# A helical minibinder against Cytobacillus RadC

The starting design is a 63-residue minibinder with three helices, set against the DNA repair protein RadC from Cytobacillus, or possibly one domain of it. Nothing here is measured: the structures and all effects on binding are a model's predictions.

Target sequence: MKEKTKTQIVFEVVKIKQIVRKKKLKLLEKIDTPAKTASIVRSHIGNDDREVFLIICLNANLKIIAIHRCHVGTVNSVNVSIGDVFKTCLLNNASTFIVAHNHPSCDATPSPEDIDLTRKLIEAGEILNIPLQDHIIVTQIGDYTSIVKEYISPFSRRVNL

Starting binder: MEEELLRKKRELFKLFFELKPEWFKGISEEDIEAMARSAVRRQREQGDDDYFDRLRAFVKKEQ

Modelled complex:
């Protein structure tokens, strides 16, 4: 498990070893708003010219304990393995998680496939008791969408985020 | 005792994966083993198994 020291959560890249050290992310940074989440996500993937999927593992206090990048092509439930998401969460001992991806088109509007994937991650998270907090879409121009807050269940299902 | 707990976690994951094969495409036996070992560690560190209670209930309902 330890390819690196305890800072491995920033450097723990599965088989897409893209940029473990490209960005310095403070461990245990608390994620408490969608806007803060989007800012962090944008710094990691906002400028990628392809869709890149990000898994952000959180502890019970909503602090980041790992960030995992995937290059999946089009984001949907066929190309994004729900099993790989929860494998990542389990191996990092996540209490909860956020997923995110970028739209190189600069349009943060989720596709029907983005929404479908989000619903499946919510369902699997409830079964495994590792709930999804949000699915954030970012663009390089600063727009973002919180799929859970805006398209799934506006208020009663997820707190903050 | 520890081995028995690991066998139970491994079996639960295998049953879950059989019930949701579209979710677990590409997950290997090696991955299942790693996930089960992580689940055993979490249960021992936290002192309860409530996060697997939901998985057990799901598997039991679908059987």
């Amino acid at each position: 498990m330890k390819e690196k020291t305890k800072t491995q959560i920033v450097f723990e890249v599965v088989k897409i070893k893209q940029i473990v050290r490209k960005k310095k992310l403070k461990l245990l940074e608390k994620i408490d708003t969608p806007a803060k989440t989007a800012s962090i996500v944008r710094s990691h993937i906002g400028n990628d010219d392809r869709e890149v999927f990000l898994i952000i593992c959180l502890n019970a206090n909503l602090k980041i304990i790992a960030i995992h990048r995937c290059h999946v092509g089009t984001v949907n439930s066929v190309n994004v393995s729900i099993g790989d998401v929860f494998k990542t969460c389990l191996l990092n001992n996540a209490s909860t998680f956020i997923v995110a991806h970028n739209h190189p088109s600069c349009d943060a509007t989720p596709s029907p496939e983005d929404i479908d994937l989000t619903r499946k991650l919510i369902e699997a998270g409830e079964i495994l008791n590792i709930p999804l907090q949000d699915h954030i879409i970012v663009t390089q121009i600063g727009d973002y969408t919180s799929i859970v807050k805006e398209y799934i269940s506006p208020f009663s299902r997820r707190v903050n985020l | 005792m520890e081995e028995e707990l690991l066998r139970k976690k491994r079996e639960l994951f295998k049953l879950f994966f059989e019930l949701k094969p579209e979710w677990f495409k590409g997950i290997s036996e090696e991955d299942i083993e790693a996930m089960a070992r992580s689940a055993v560690r979490r249960q021992r560190e936290q002192g309860d198994d409530d996060y697997f209670d939901r998985l057990r209930a799901f598997v039991k309902k679908e059987q």

The binder lies across two helical stretches of the target. On one, binder F24 and I27 cover target G83, binder D31 forms a salt bridge with target K87, and binder M35 rests on target K87 and L90. On the other, binder F16 touches target L128, binder F58 touches target I127, and binder K20 pairs with target E123. The binder's W23 spans both stretches, while its R42, Y51 and R54 reach neighboring target loops.

## Trial 1: F58M

Binder F58, in helix 3, packs against target I127. With methionine here, the design is expected to be a much weaker binder than the start. The model cannot place it reliably. A flexible chain may be a poor substitute for a broad, rigid ring against isoleucine.

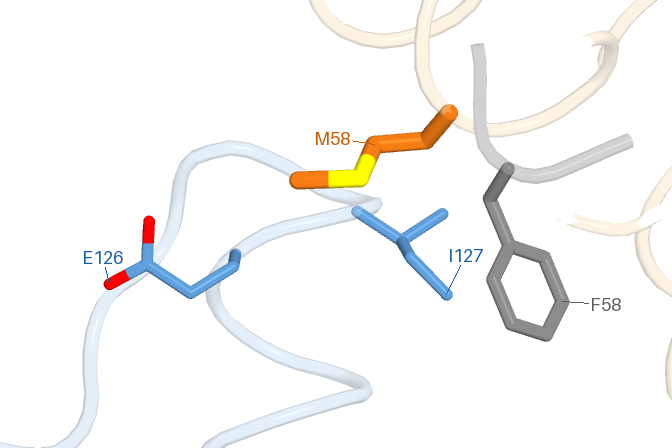
F58M near target E126 and I127, with the old side chain in gray, the new one in orange and target residues in blue. These views use one predicted model apiece and draw its polar contacts as dashes; the text follows the consensus of the predictions, so the two can differ.

## Trial 2: W23I+F58Y

Binder W23, in the first loop, contacts target I82, E123, A124 and I127, and its backbone hydrogen-bonds to that of target G83. Binder F58 also leans on I127. Together the changes are predicted to diminish binding sharply, and no dependable pose emerges. Isoleucine probably cannot span what tryptophan covers, though the added hydroxyl at 58 may also contribute.

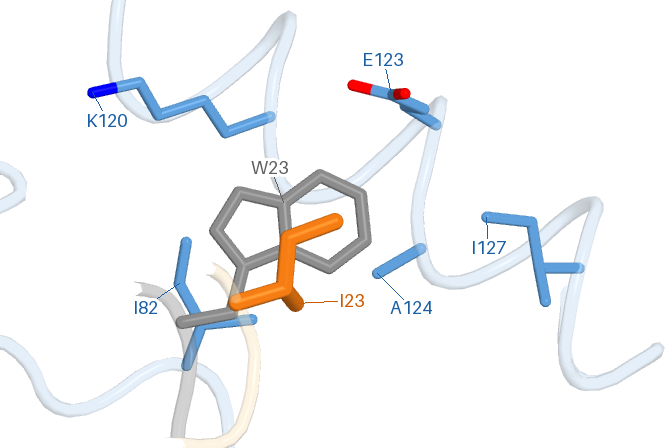
W23I with target I82, K120, E123, A124 and I127.

## Trial 3: F16M

In helix 1, binder F16 sits against target L128. The methionine variant is inferior by the score. M16 touches both target I127 and L128, but the binder loses K20's salt bridge to target E123, along with the S38 hydrogen bond and Y51 packing at target L90. The ring may help hold the rest of the interface in register.

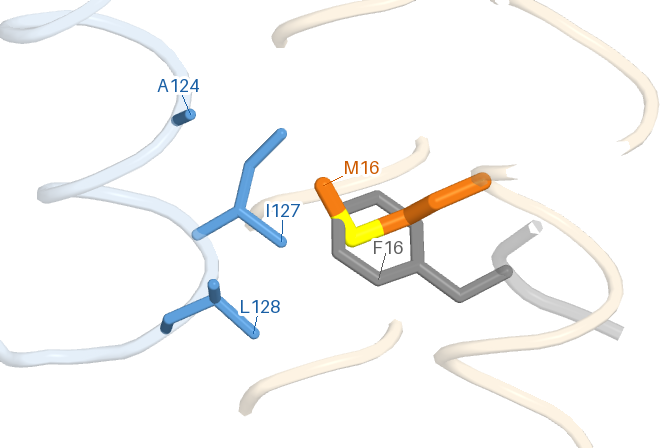
F16M beside target A124, I127 and L128.

## Trial 4: E45A

Binder E45, in helix 2, only grazes target N93. Alanine is predicted to bind more weakly. It has no consistent target contact, and the binder adopts another pose. So light an original contact does not readily explain this result.

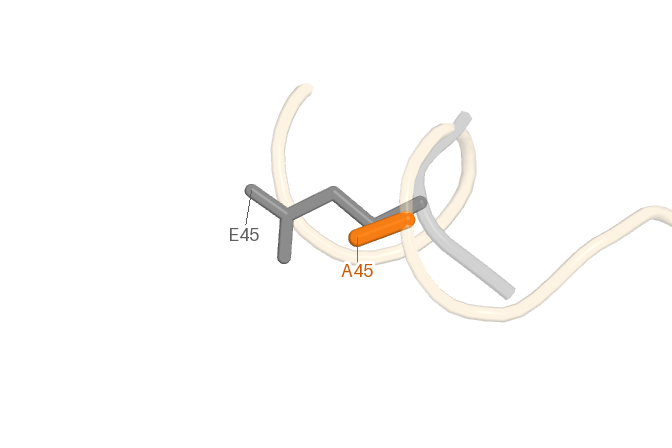
E45A, with the old binder overlaid on the new pose and no target residue near enough to draw.

## Trial 5: W23A+R42H

Binder W23 bridges the two target stretches, and binder R42, in helix 2, hydrogen-bonds to the backbone of target A94. The pair is predicted to be strongly deleterious. Its placement is uncertain. Alanine removes a large packing surface and histidine lacks arginine's reach, so either could be responsible.

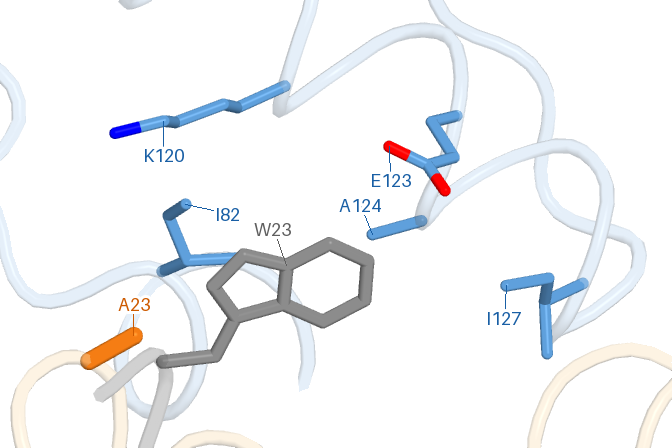
W23A with target I82, K120, E123, A124 and I127.

## Trial 6: L55A

Binder L55, in helix 3, makes a backbone-to-backbone hydrogen bond with target I127. The alanine variant is expected to be a weaker binder. A55 packs against I127 without that bond, and binder F24 picks up target L128. Alanine has the same backbone groups, so leucine's bulk probably matters indirectly, by positioning the helix.

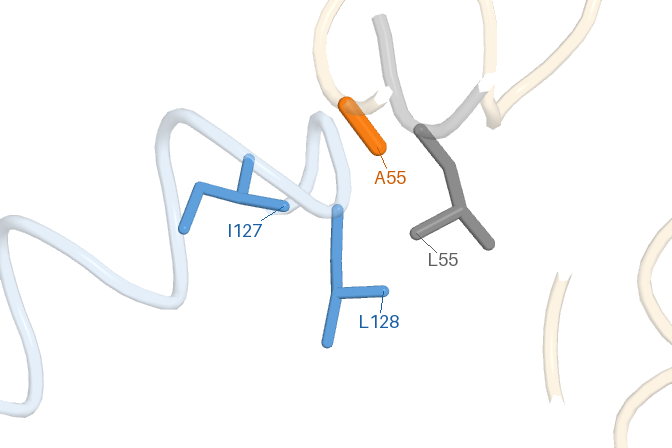
L55A next to target I127 and L128.

## Trial 7: D31Q+R42K

Binder D31, in helix 2, packs and pairs with target K87, while binder R42 reaches the backbone of target A94. This variant is predicted to bind far more weakly, and the model settles on no clear arrangement. Glutamine gives up the negative charge, and lysine offers fewer hydrogen-bonding options than arginine. Their effects cannot be separated.

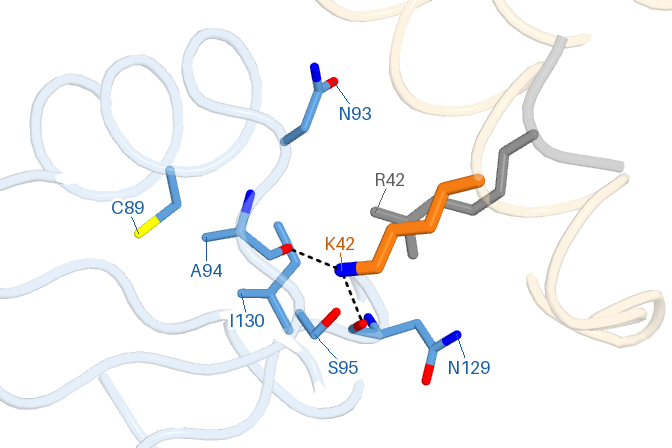
R42K among target C89, N93, A94, S95, N129 and I130.

## Trial 8: F24H+M35T

Binder F24 covers target G83 from the first loop, and binder M35 lies on target K87 and L90 from helix 2. By the score, the double change is far inferior. It yields no trustworthy pose. Both replacements are smaller and more polar, which plausibly erodes the nonpolar cover over this target helix.

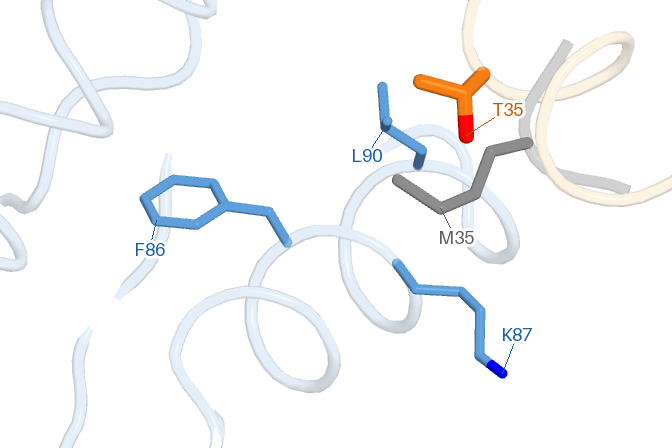
M35T facing target F86, K87 and L90.

## Trial 9: F13Y+M35N

Binder F13, in helix 1, has no lasting target contact, whereas binder M35 packs against target K87 and L90. A large drop in binding is predicted, with the docking left unresolved. A short amide seems ill suited to leucine and the hydrocarbon stem of lysine, but Y13 may share responsibility.

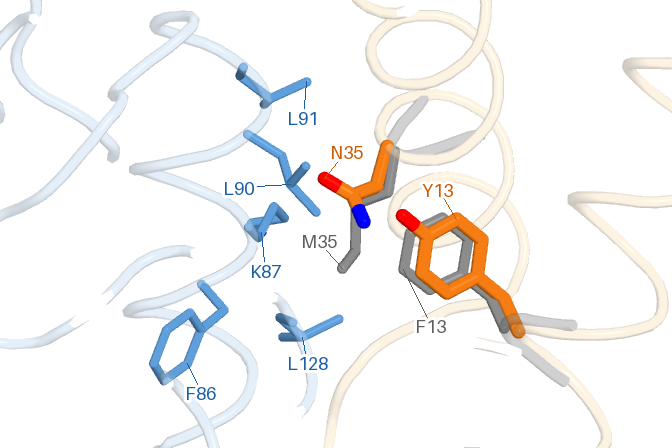
M35N and F13Y overlaid on the earlier design's pose, with target F86, K87, L90, L91 and L128.

## Trial 10: W23I+D31Y

Binder W23 supplies broad packing between target I82 and I127, and binder D31 offsets the charge of target K87. Replacing both is expected to give a much weaker binder. No convincing complex forms in the model. Lost packing, the lost charge pair, or both could account for this.

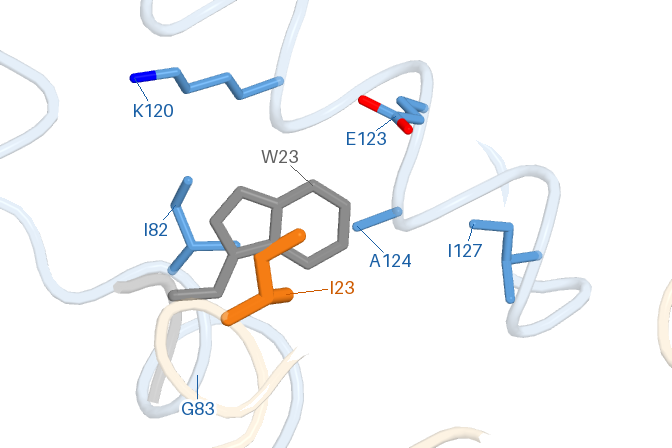
W23I with target I82, G83, K120, E123, A124 and I127.

## Trial 11: R41K+L55N

Binder R41, in helix 2, brushes target N93, and binder L55 bonds to the backbone of target I127. The changes are predicted to diminish binding. In a different pose, K41 has no stable target partner and N55 just reaches target Q133. As with alanine, losing leucine's nonpolar bulk may unsettle helix 3, although this trial does not isolate it.

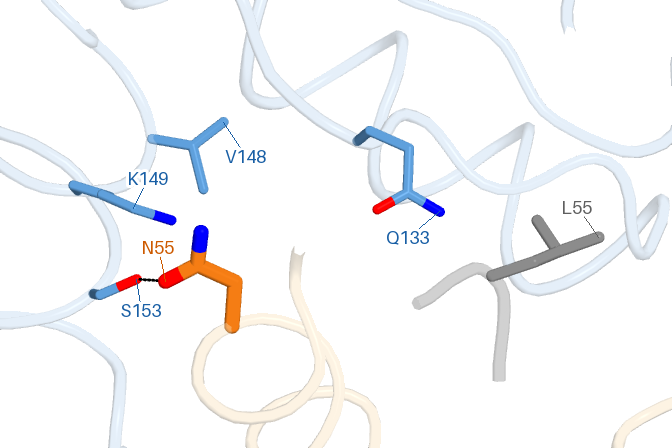
L55N, with the old binder overlaid on the new pose, near target Q133, V148, K149 and S153.

## Trial 12: F24Y+A34L

Binder F24 rests on target G83, and binder A34, in helix 2, lightly touches target L91. The combination is predicted to be highly deleterious. Both positions keep their contacts, binder E45 gains a hydrogen bond to target N93, and binder Y51 leaves target L90. These modest differences do not explain so large an effect.

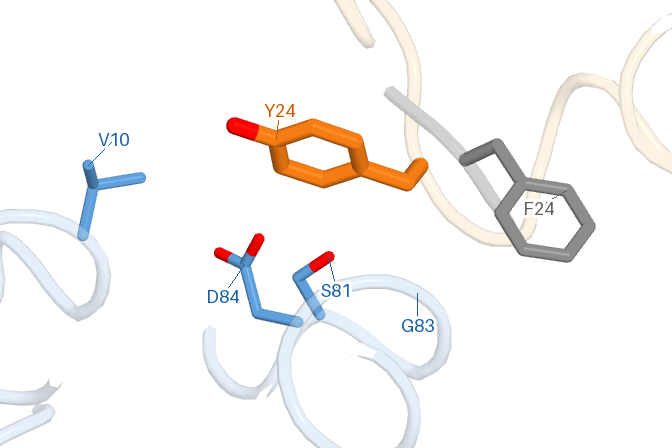
F24Y near target V10, S81, G83 and D84.

## Trial 13: I27F+Y51Q

Binder I27, in the first loop, touches target G83. Binder Y51, in the loop before helix 3, packs against target L90, N129 and I130. This variant is predicted to bind much more tightly than the start and becomes the current lead, carrying both changes forward.

Binder F27 spreads over target G83, D84 and K87, while Q51 only skims target L90, L128, N129 and I130. Binder E45 gains a hydrogen bond to target N93. Binder D31 loses its packing on target K87 but keeps the salt bridge, and binder S38 loses its hydrogen bond to target L90. Glycine leaves a helix surface open for a flat ring, making F27 a plausible contributor, but neither change is tested alone.

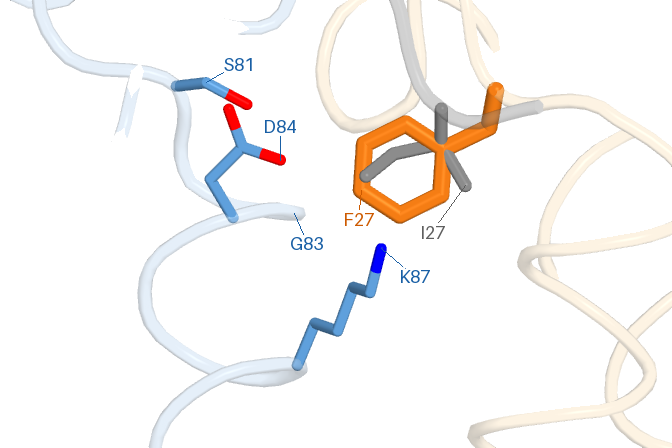
I27F with target S81, G83, D84 and K87.

## Trial 14: F16Y+S38L

In the current lead, binder F16 contacts target I127 and L128, and binder S38, in helix 2, contacts target L90 and L91. The new pair is far inferior to that lead by the score. The binder docks differently: Y16 packs on target L90 and L128 and hydrogen-bonds to the L128 backbone, while L38 retains only L91. Added bulk at either site may displace the binder, at a cost the new bond does not repay.

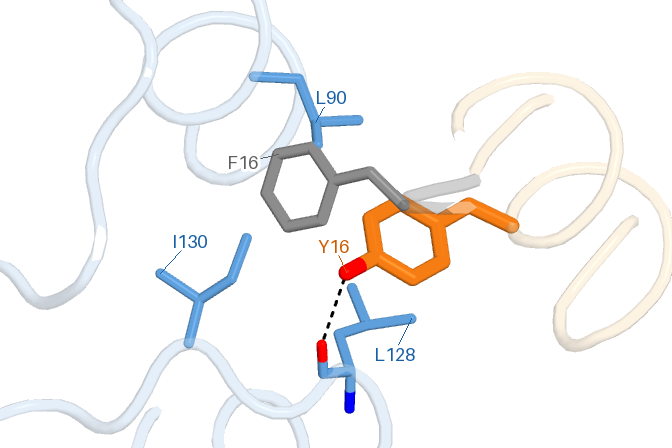
F16Y, with the old binder overlaid on the new pose, beside target L90, L128 and I130.

## Trial 15: M35V

Binder M35 still spans target K87 and L90. Valine is predicted to diminish binding greatly relative to the current lead. V35 reaches only L90, and the pose shifts. Binder F13 moves from target L90 to L128, and binder W23 trades target I127 for K120. Binder D31 regains packing on K87, but binder K20 loses its salt bridge to target E123. Nonpolar character alone seems insufficient: methionine's length probably matters, consistent with the threonine and asparagine variants.

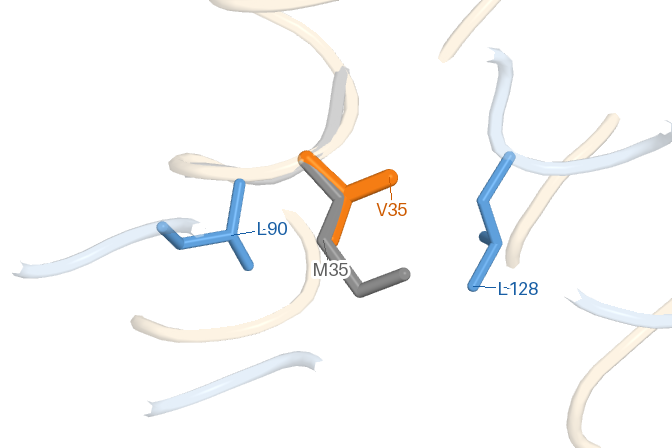
M35V, with the old binder overlaid on the new pose, near target L90 and L128.

## Trial 16: Q51W+L55W

Binder Q51 lightly touches the target around N129, and binder L55 both packs on target I127 and bonds to its backbone. With two tryptophans, the design is expected to be a far weaker binder than the current lead.

W51 hydrogen-bonds to the I127 backbone and packs on target L128, while W55 keeps only the packing on I127. Binder F13 gains L128 and binder R42 gains bonds to the backbones of target S95 and N129, but binder W23 loses I127. The large rings may crowd out the existing fit. Every replacement at 55 loses the backbone bond, suggesting that leucine's size and shape support it.

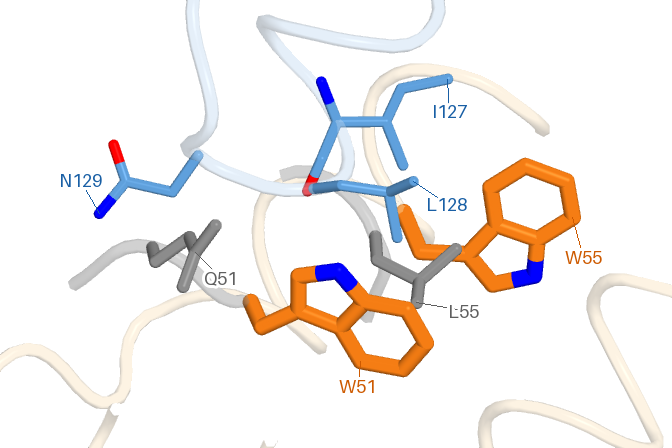
Q51W and L55W, with the old binder overlaid on the new pose, at target I127, L128 and N129.

## Trial 17: D50E

Binder D50, in the loop before helix 3, makes glancing contact with target N129. Glutamate is predicted to boost binding, and this variant becomes the current lead. E50 still only grazes N129, but neighboring binder Q51 gains a hydrogen bond to the N129 backbone. The charge is unchanged, so the longer side chain may act indirectly, letting the loop settle closer.

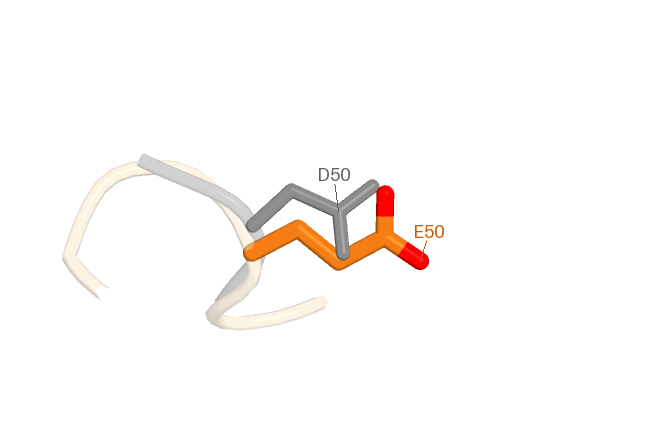
D50E, with no target residue close enough to draw.

## Trial 18: R42E

Binder R42 now hydrogen-bonds to the backbones of target C89 and A94 and packs on target L90 and N93. The charge reversal is predicted to bind far more weakly than the current lead. E42 only brushes target S95 and N129 as the pose shifts. Binder F13 leaves target L90 for L128, binder F17 also reaches L128, and binder F16 gains target A124. Binder K20 and W23 both lose target E123.

Glutamate cannot donate hydrogen bonds to backbone carbonyls. Arginine's long, multi-donor side chain probably suits this site, which also fits the histidine and lysine variants.

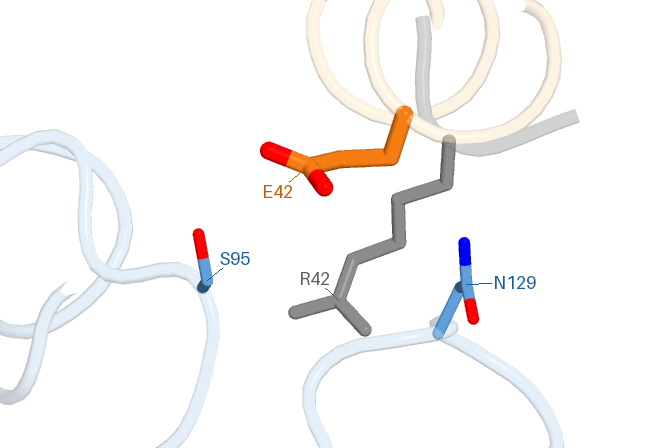
R42E, with the old binder overlaid on the new pose, near target S95 and N129.

## The final design

The best design overall is I27F+D50E+Y51Q, from trial 17. It is predicted to bind much more tightly than the start, with a confidently modelled interface.

Final binder: MEEELLRKKRELFKLFFELKPEWFKGFSEEDIEAMARSAVRRQREQGDDEQFDRLRAFVKKEQ

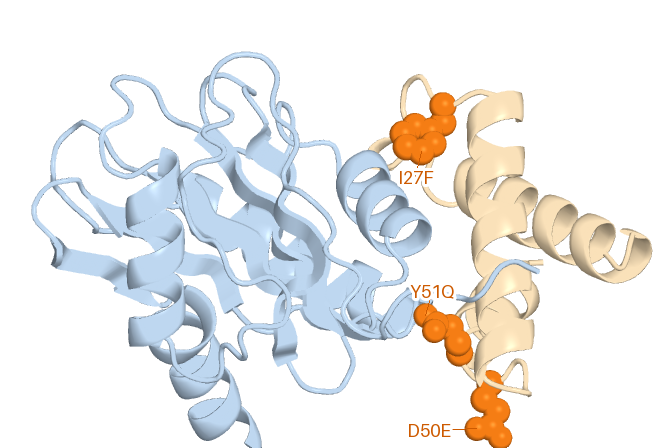
The final complex, with the target in pale blue, the binder in pale orange and side chains that differ from the start as orange spheres.

## What this target wants from a binder

The predictions favor nonpolar cover over both target stretches. Binder F24 and F27 lie over target G83, and a long, unbranched M35 reaches target K87 and L90. Binder F16, L55 and F58 surround target I127 and L128, with W23 bridging the stretches. Single changes support the choices at 16, 35, 55 and 58, while the evidence at 23, 24 and 27 comes only from paired changes.

Around this patch, the predictions favor polar groups with enough reach: binder R42 for the backbone of target C89 and A94, E45 for target N93, and Q51, beside E50, for the backbone of target L128 and N129. The final model also pairs binder K20, D31 and R54 with target E123, K87 and E126, respectively, though no trial isolates those salt bridges.

The predictions argue against methionine at binder 16 or 58, shorter side chains at 35 or 55, alanine at 45 and an acid at 42. Paired changes also caution against shrinking W23 or putting tryptophans at 51 and 55. Added contacts are not enough when the surrounding fit is lost.